The target is a bacterial polyketide cyclase: MTEANEFVYTRVLDAPRELVFKVWSEVEHLKNWWGPVGLELGIAKLDFRPGGIFHYNMRSPEGDVMWGRFVYREIIAPEKIVFINSFSNEEGDAVRAPFSAEFPIEILNTVSFIENEGKTTLTLRGAPLNATEEELIFYSGMFESMEQGFGGTFDQLAEYLTKV

Starting nanobody, numbered sequentially along its chain: ELQLVESGGGLVQAGGSLTVSCAASGFTLSDYYMGWSRQAPGKERELVAGINRGGLTAYADTVKGRFTISRDNAKNTLYLQMNSLKPEDTAMYYCARGRGDDPYSYALFSYWGQGTQVTVSG

Predicted structure:
Amino acid sequence: MTEANEFVYTRVLDAPRELVFKVWSEVEHLKNWWGPVGLELGIAKLDFRPGGIFHYNMRSPEGDVMWGRFVYREIIAPEKIVFINSFSNEEGDAVRAPFSAEFPIEILNTVSFIENEGKTTLTLRGAPLNATEEELIFYSGMFESMEQGFGGTFDQLAEYLTKV
Amino acid sequence: ELQLVESGGGLVQAGGSLTVSCAASGFTLSDYYMGWSRQAPGKERELVAGINRGGLTAYADTVKGRFTISRDNAKNTLYLQMNSLKPEDTAMYYCARGRGDDPYSYALFSYWGQGTQVTVSG
């Protein structure tokens, strides 16, 4: 895995690390902030442990539905969550993204949390797994788009943290 | 008022080509991820092609190599050139605007037009 093909996003959140970690670990929290701006978490099942699965759909106001899943690889509370991220079907199988034959099917995400003076620096890393050269090039071409998308998602997280 | 108006559909023989277009008004097309979706009777809507703000294009496996998405920013118009058409490509074709320019937002589209029918015979 090369640095050129790794996506990195960093966000400082005004909340202690234990709280930030907690809201990633429970479906009752995730449904309030996870996902693109304008979509809501619909059906969601969470087994938050190594080898466990978070399987969910996102619903638009127009009724469109999209499925995704995380397969957790490593969880070190309250410091780190590692998972394989993909689009999925309703049955929970990984599927290719509907928008591109070149977007990698599975992305290894590492989310880390570092606390300093009551605030948490969240760093999200993304690296394609078993990707072809075409998929790696396409993935890197999406970095600006991914920054905008995760920026919106983490704005929702930051807002949610003011309410808990 | 936001509008997307699809046109250029029609009847075409298998193996033929067709270009459909989508005129956008009320917003600048090049500021958004734009896409083409299709829906056959009794089927779910399927995104087949997309183009982001920077001009990066993406295609569903079922159309890759046969379809080309493009845009004309001066005309605020989106195009889909469809070559080597198959009966399975028969559908109502819609253009759509993404909510943002990110992977998850590509799945969240707004549709304002009536679509344009493409029918492939043979």

All structures and binding changes here are computed, not measured.

Claim: the Y104L mutant is a better predicted binder than the starting design. Agree or disagree?

Prediction: Disagree; it's about equal. In the binder's CDR3, Tyr104 lies against target Pro36, Phe87 and Phe150 and hydrogen-bonds to Asn85. Leucine only grazes Phe87, so those contacts seem to matter less than they appear to. The starting design stays.

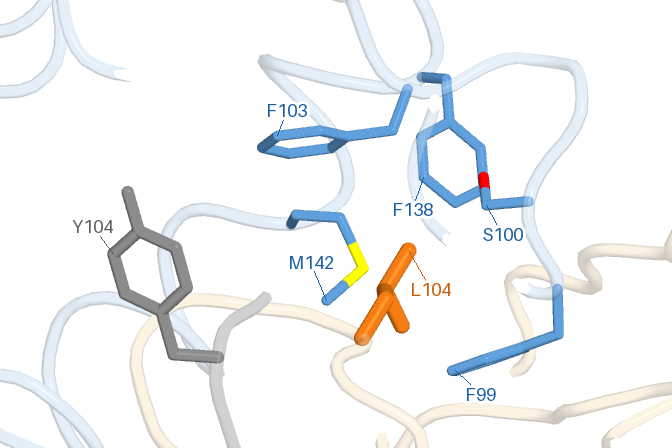
Y104L with the old binder laid onto the new pose: old side chain gray, new one orange, and target residues, including Phe99, Phe103 and Met142, blue. These views use one predicted model apiece and draw its polar contacts as dashes; the description keeps to bonds found in a majority of the models.

How does R53S look for binding?

Prediction: Unremarkable, with binding essentially unchanged. Binder Arg53, in CDR2, only brushes target Gln148, and serine makes no lasting contact. There is apparently little to lose, and arginine stays.

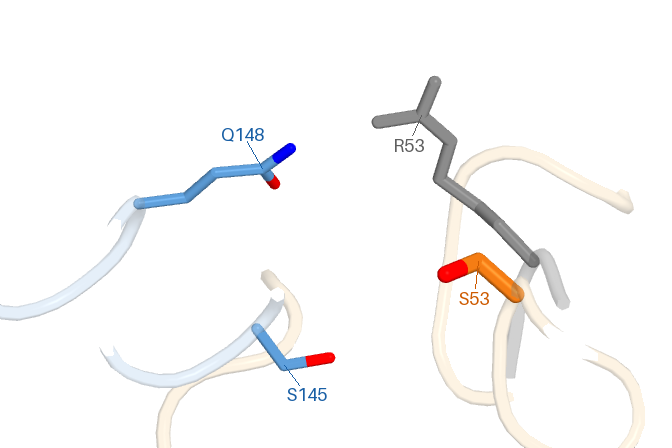
R53S with target Ser145 and Gln148.

Should I expect R53K to boost binding?

Prediction: No, expect no real change. Lysine hydrogen-bonds to target Gln148. Meanwhile, target Ser145 gains contact with binder Tyr106 but loses a backbone hydrogen bond from binder Asp101. These shifts may cancel, and the substitution is not kept.

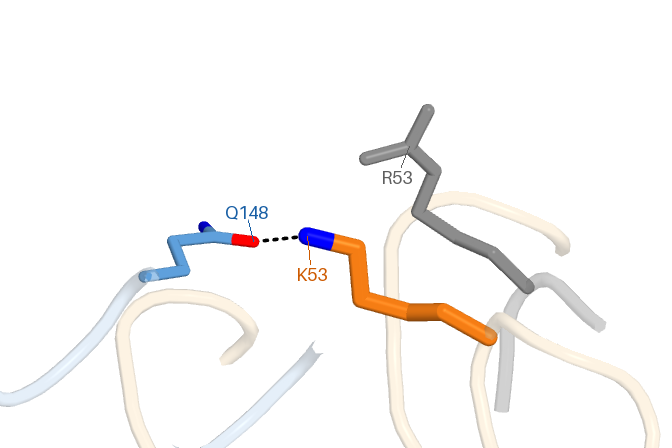
R53K with target Gln148.

Determine whether binding rises after D101L+Y104V.

Prediction: No, it falls steeply. Binder Asp101, in CDR3, hydrogen-bonds to target Ser145, and binder Tyr104 to target Asn85. Neither new side chain can form such bonds, but the mutant cannot be placed reliably, so the cause is uncertain. Both substitutions are dropped.

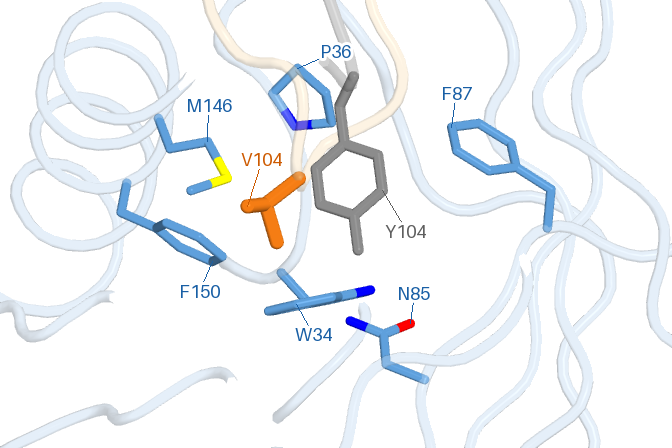
Y104V, with the mutant laid onto the earlier design's pose, among target residues including Pro36, Asn85 and Phe87.

Is complex formation with the target favoured or disfavoured by R53Y+Y104F?

Prediction: Disfavoured. The binder gains a bulky ring where its Arg53 skims target Gln148, and loses the hydroxyl that its Tyr104 offers target Asn85. The modelled pose is too uncertain to explain the decline, and the starting design remains ahead.

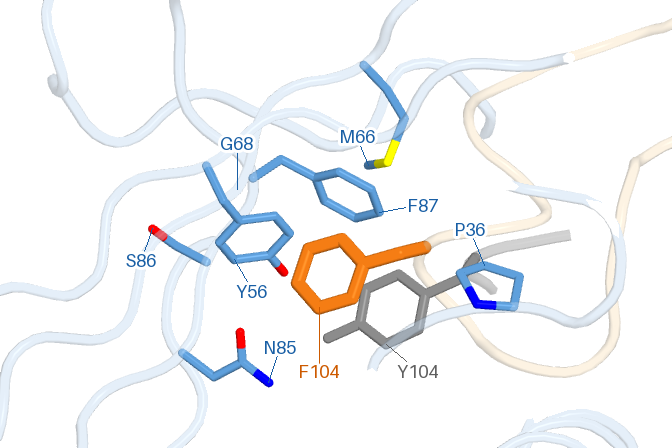
Y104F with target residues including Tyr56, Asn85 and Phe87.

Claim: the N52F mutant is a better predicted binder than the best design so far. Agree or disagree?

Prediction: Agree, it binds better. Binder Asn52, in CDR2, makes glancing contact with target Met142 and Ser145, whereas phenylalanine settles against Phe99, Phe138 and Met142. A nonpolar side chain probably suits this greasy patch better than an amide does. Binder Asp101 loses its backbone bond to target Ser145, and binder Pro103 leaves target Phe103, but N52F is carried forward.

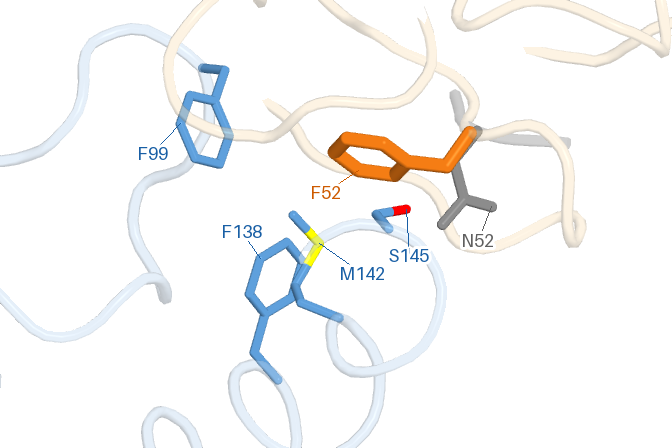
N52F with target Phe99, Phe138, Met142 and Ser145.

How does Y59F+Y104P look for binding?

Prediction: Unremarkable, about level with the best design so far. Binder residue 59, in CDR2, keeps its hydrogen bond to target Ala101, which joins two backbones and needs no hydroxyl. At binder position 104, proline trades tyrosine's contact with target Phe87 for Pro36 and Met66. Neither substitution is kept.

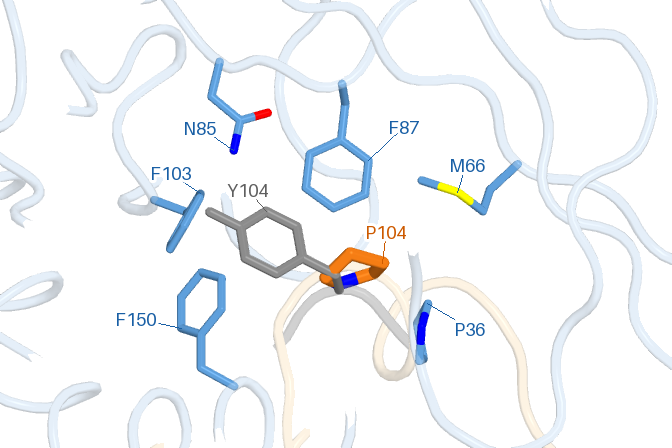
Y104P with target residues including Pro36, Met66 and Phe87.

Should I expect S110K to boost binding?

Prediction: No, expect much the same. Binder Ser110, in CDR3, has no consistent partner, and lysine only just reaches target Glu62. The opposite charges form no salt bridge, and serine stays.

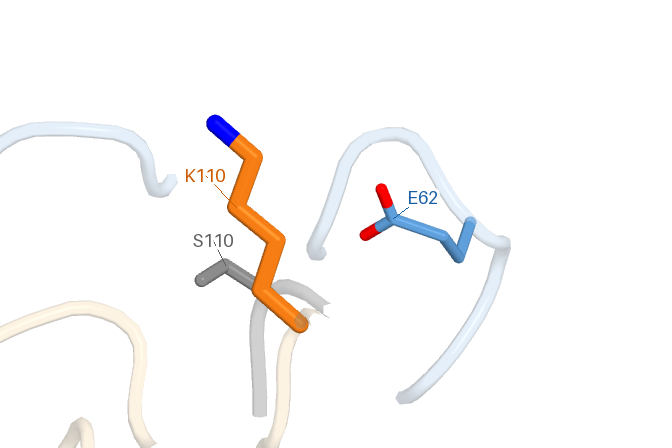
S110K with target Glu62.

Determine whether binding rises after R99S.

Prediction: No, it stays flat. The salt bridge from binder Arg99, in CDR3, to target Glu62 gives way to a serine contact with target Leu39. Binder Arg53 moves against target Gln148, while binder Tyr59, Lys64 and Pro103 each lose a contact. The bridge may be worth little, since pairing charges means partly stripping them of water. Arginine is retained.

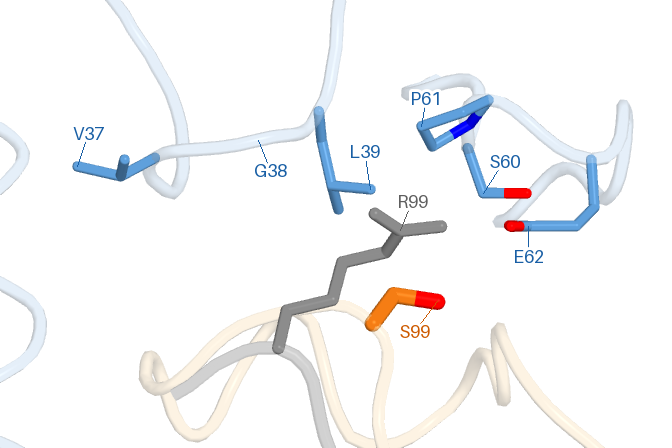
R99S with target residues including Leu39 and Glu62.

Is complex formation with the target favoured or disfavoured by G54N?

Prediction: Favoured. Binder Gly54, in CDR2, has no stable hold on the target, whereas asparagine hydrogen-bonds to the backbone of target Gly141. This added bond plausibly explains the gain, and G54N joins N52F in the best design so far.

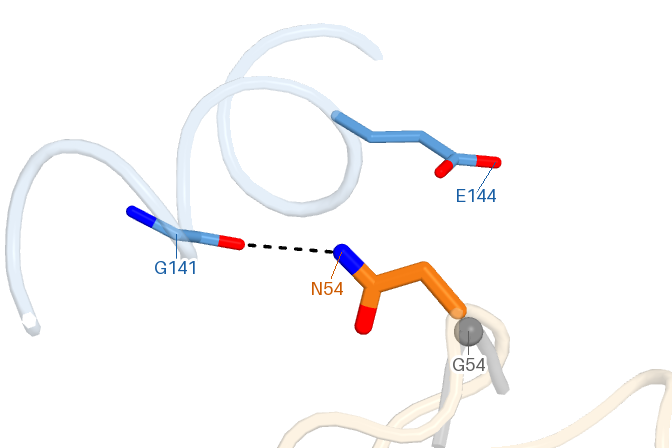
G54N with target Gly141 and Glu144.

Claim: the F52I mutant is a better predicted binder than the best design so far. Agree or disagree?

Prediction: Disagree; the two are about equal. Binder Phe52 rests on target Phe99, Phe138 and Met142, while isoleucine merely skims Gly141, Met142 and Ser145. The contacts don't explain the tie, though staying nonpolar may suffice in this setting. Phenylalanine stays.

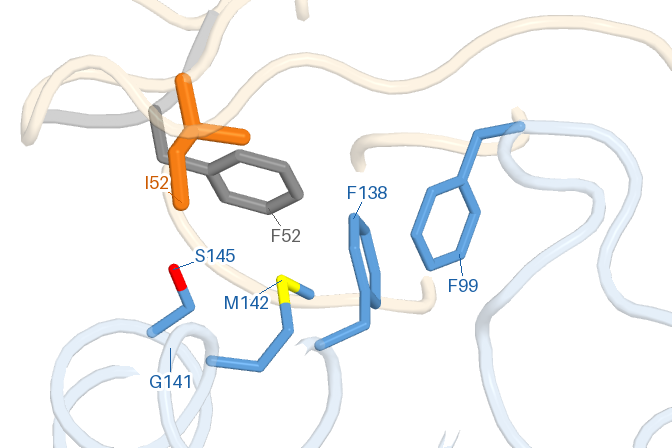
F52I with target Phe99, Phe138, Gly141, Met142 and Ser145.

How does S105G look for binding?

Prediction: Poor; binding deteriorates. At binder position 105, serine and glycine both make only faint contact with target Pro36, so the contacts offer no explanation. Glycine may loosen CDR3, raising the cost of holding its bound shape. Serine is kept.

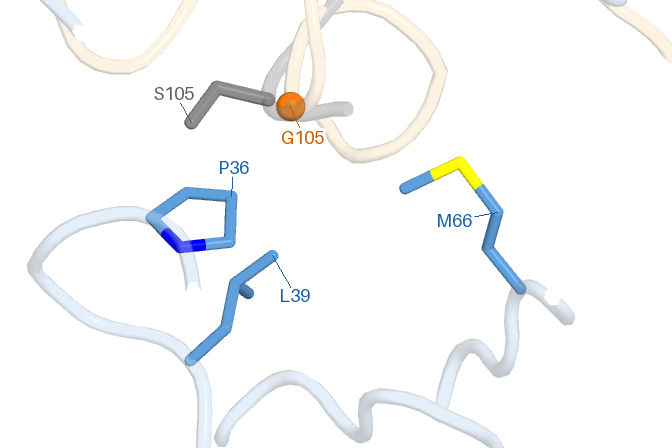
S105G with target Pro36, Leu39 and Met66.

Should I expect Y33F+Y106A to boost binding?

Prediction: Yes, a large boost is likely. Binder residue 33, in CDR1, grazes target Phe99 with either ring. Binder Tyr106, in CDR3, leans on target Phe99, Met142 and Ser145 and hydrogen-bonds to that serine; alanine gives all this up. Elsewhere, binder Tyr104 gains contact with target Tyr56. Removing a bulky ring may let CDR3 settle better, or shedding a hydroxyl may suit the surface near target Phe99, but neither substitution can be credited alone. Both are carried forward.

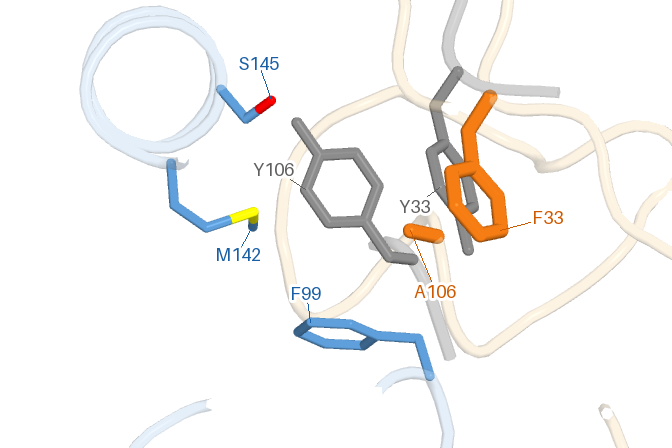
Y33F+Y106A with target Phe99, Met142 and Ser145.

Determine whether binding rises after F52I, now that Y33F+Y106A is in place.

Prediction: No, it falls. Binder Phe52 sits against target Phe99 and Met142, whereas isoleucine meets Phe138 instead. Binder Leu56 also lets go of target Gly141 and Met142, and binder Arg99 of target Pro61. New contacts from binder Phe33, Pro103 and Tyr104 evidently do not compensate. The ring at binder position 52 may matter more once Tyr106 no longer covers the same patch. Phenylalanine stays.

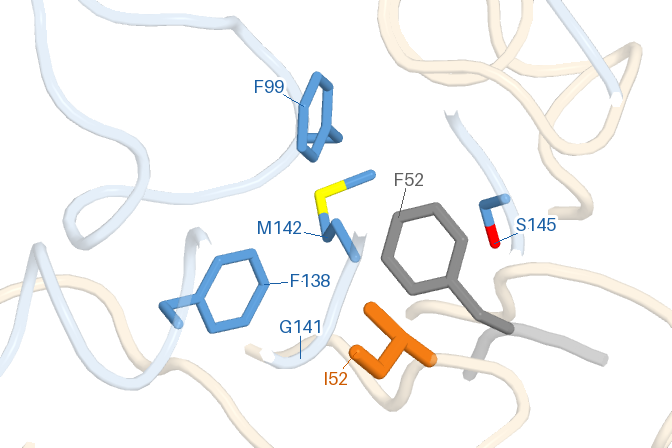
F52I with target residues including Phe99, Phe138 and Met142.

Is complex formation with the target favoured or disfavoured by Y104V?

Prediction: Neither; formation is about the same. Valine keeps the contacts of binder Tyr104 with target Pro36, Met66 and Phe87, losing the packing and hydrogen bond with Tyr56. This tolerance casts suspicion on D101L in the earlier D101L+Y104V mutant, although the surrounding sequence differs. Tyrosine is retained.

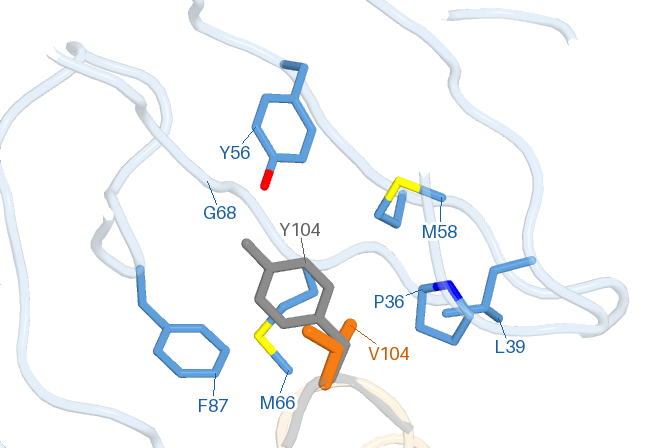
Y104V with target residues including Pro36, Tyr56, Met66 and Phe87.

The best design overall carries Y33F+N52F+G54N+Y106A, has a confidently modelled interface, and is predicted to bind far better than the start: ELQLVESGGGLVQAGGSLTVSCAASGFTLSDYFMGWSRQAPGKERELVAGIFRNGLTAYADTVKGRFTISRDNAKNTLYLQMNSLKPEDTAMYYCARGRGDDPYSAALFSYWGQGTQVTVSG

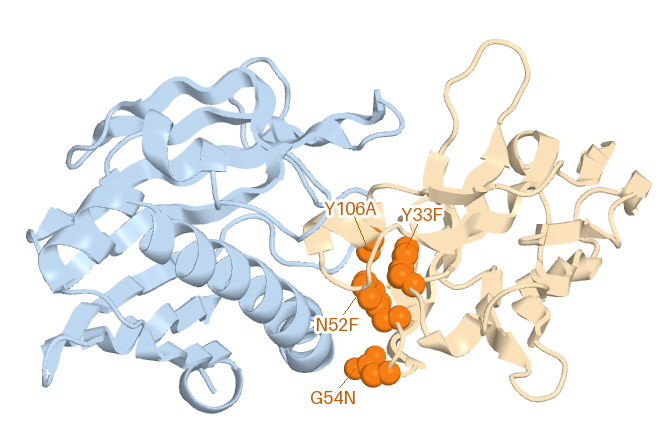
The whole final complex, with the target pale blue, the binder pale orange, and side chains that differ from the start as orange spheres.

What does this target want from a binder? The predictions favour nonpolar cover for target Phe99, Phe138 and Met142. Phenylalanine is the most dependable residue tried at binder position 52, and it shares this surface with binder Leu47, Leu56, Ala58 and Pro103, none of which is varied here. They also favour asparagine at binder position 54, bonding to the backbone of target Gly141, and the pairing of binder Phe33 with a small Ala106.

Binder position 104 makes many contacts yet accepts smaller nonpolar residues, and the single substitutions at binder positions 53, 99 and 110 bring no predicted gain. The predictions argue against glycine at binder position 105, isoleucine at 52 alongside Y33F+Y106A, and the pairs R53Y+Y104F and D101L+Y104V. More tentatively, they favour keeping binder Asp101 as a polar partner for target Ser145.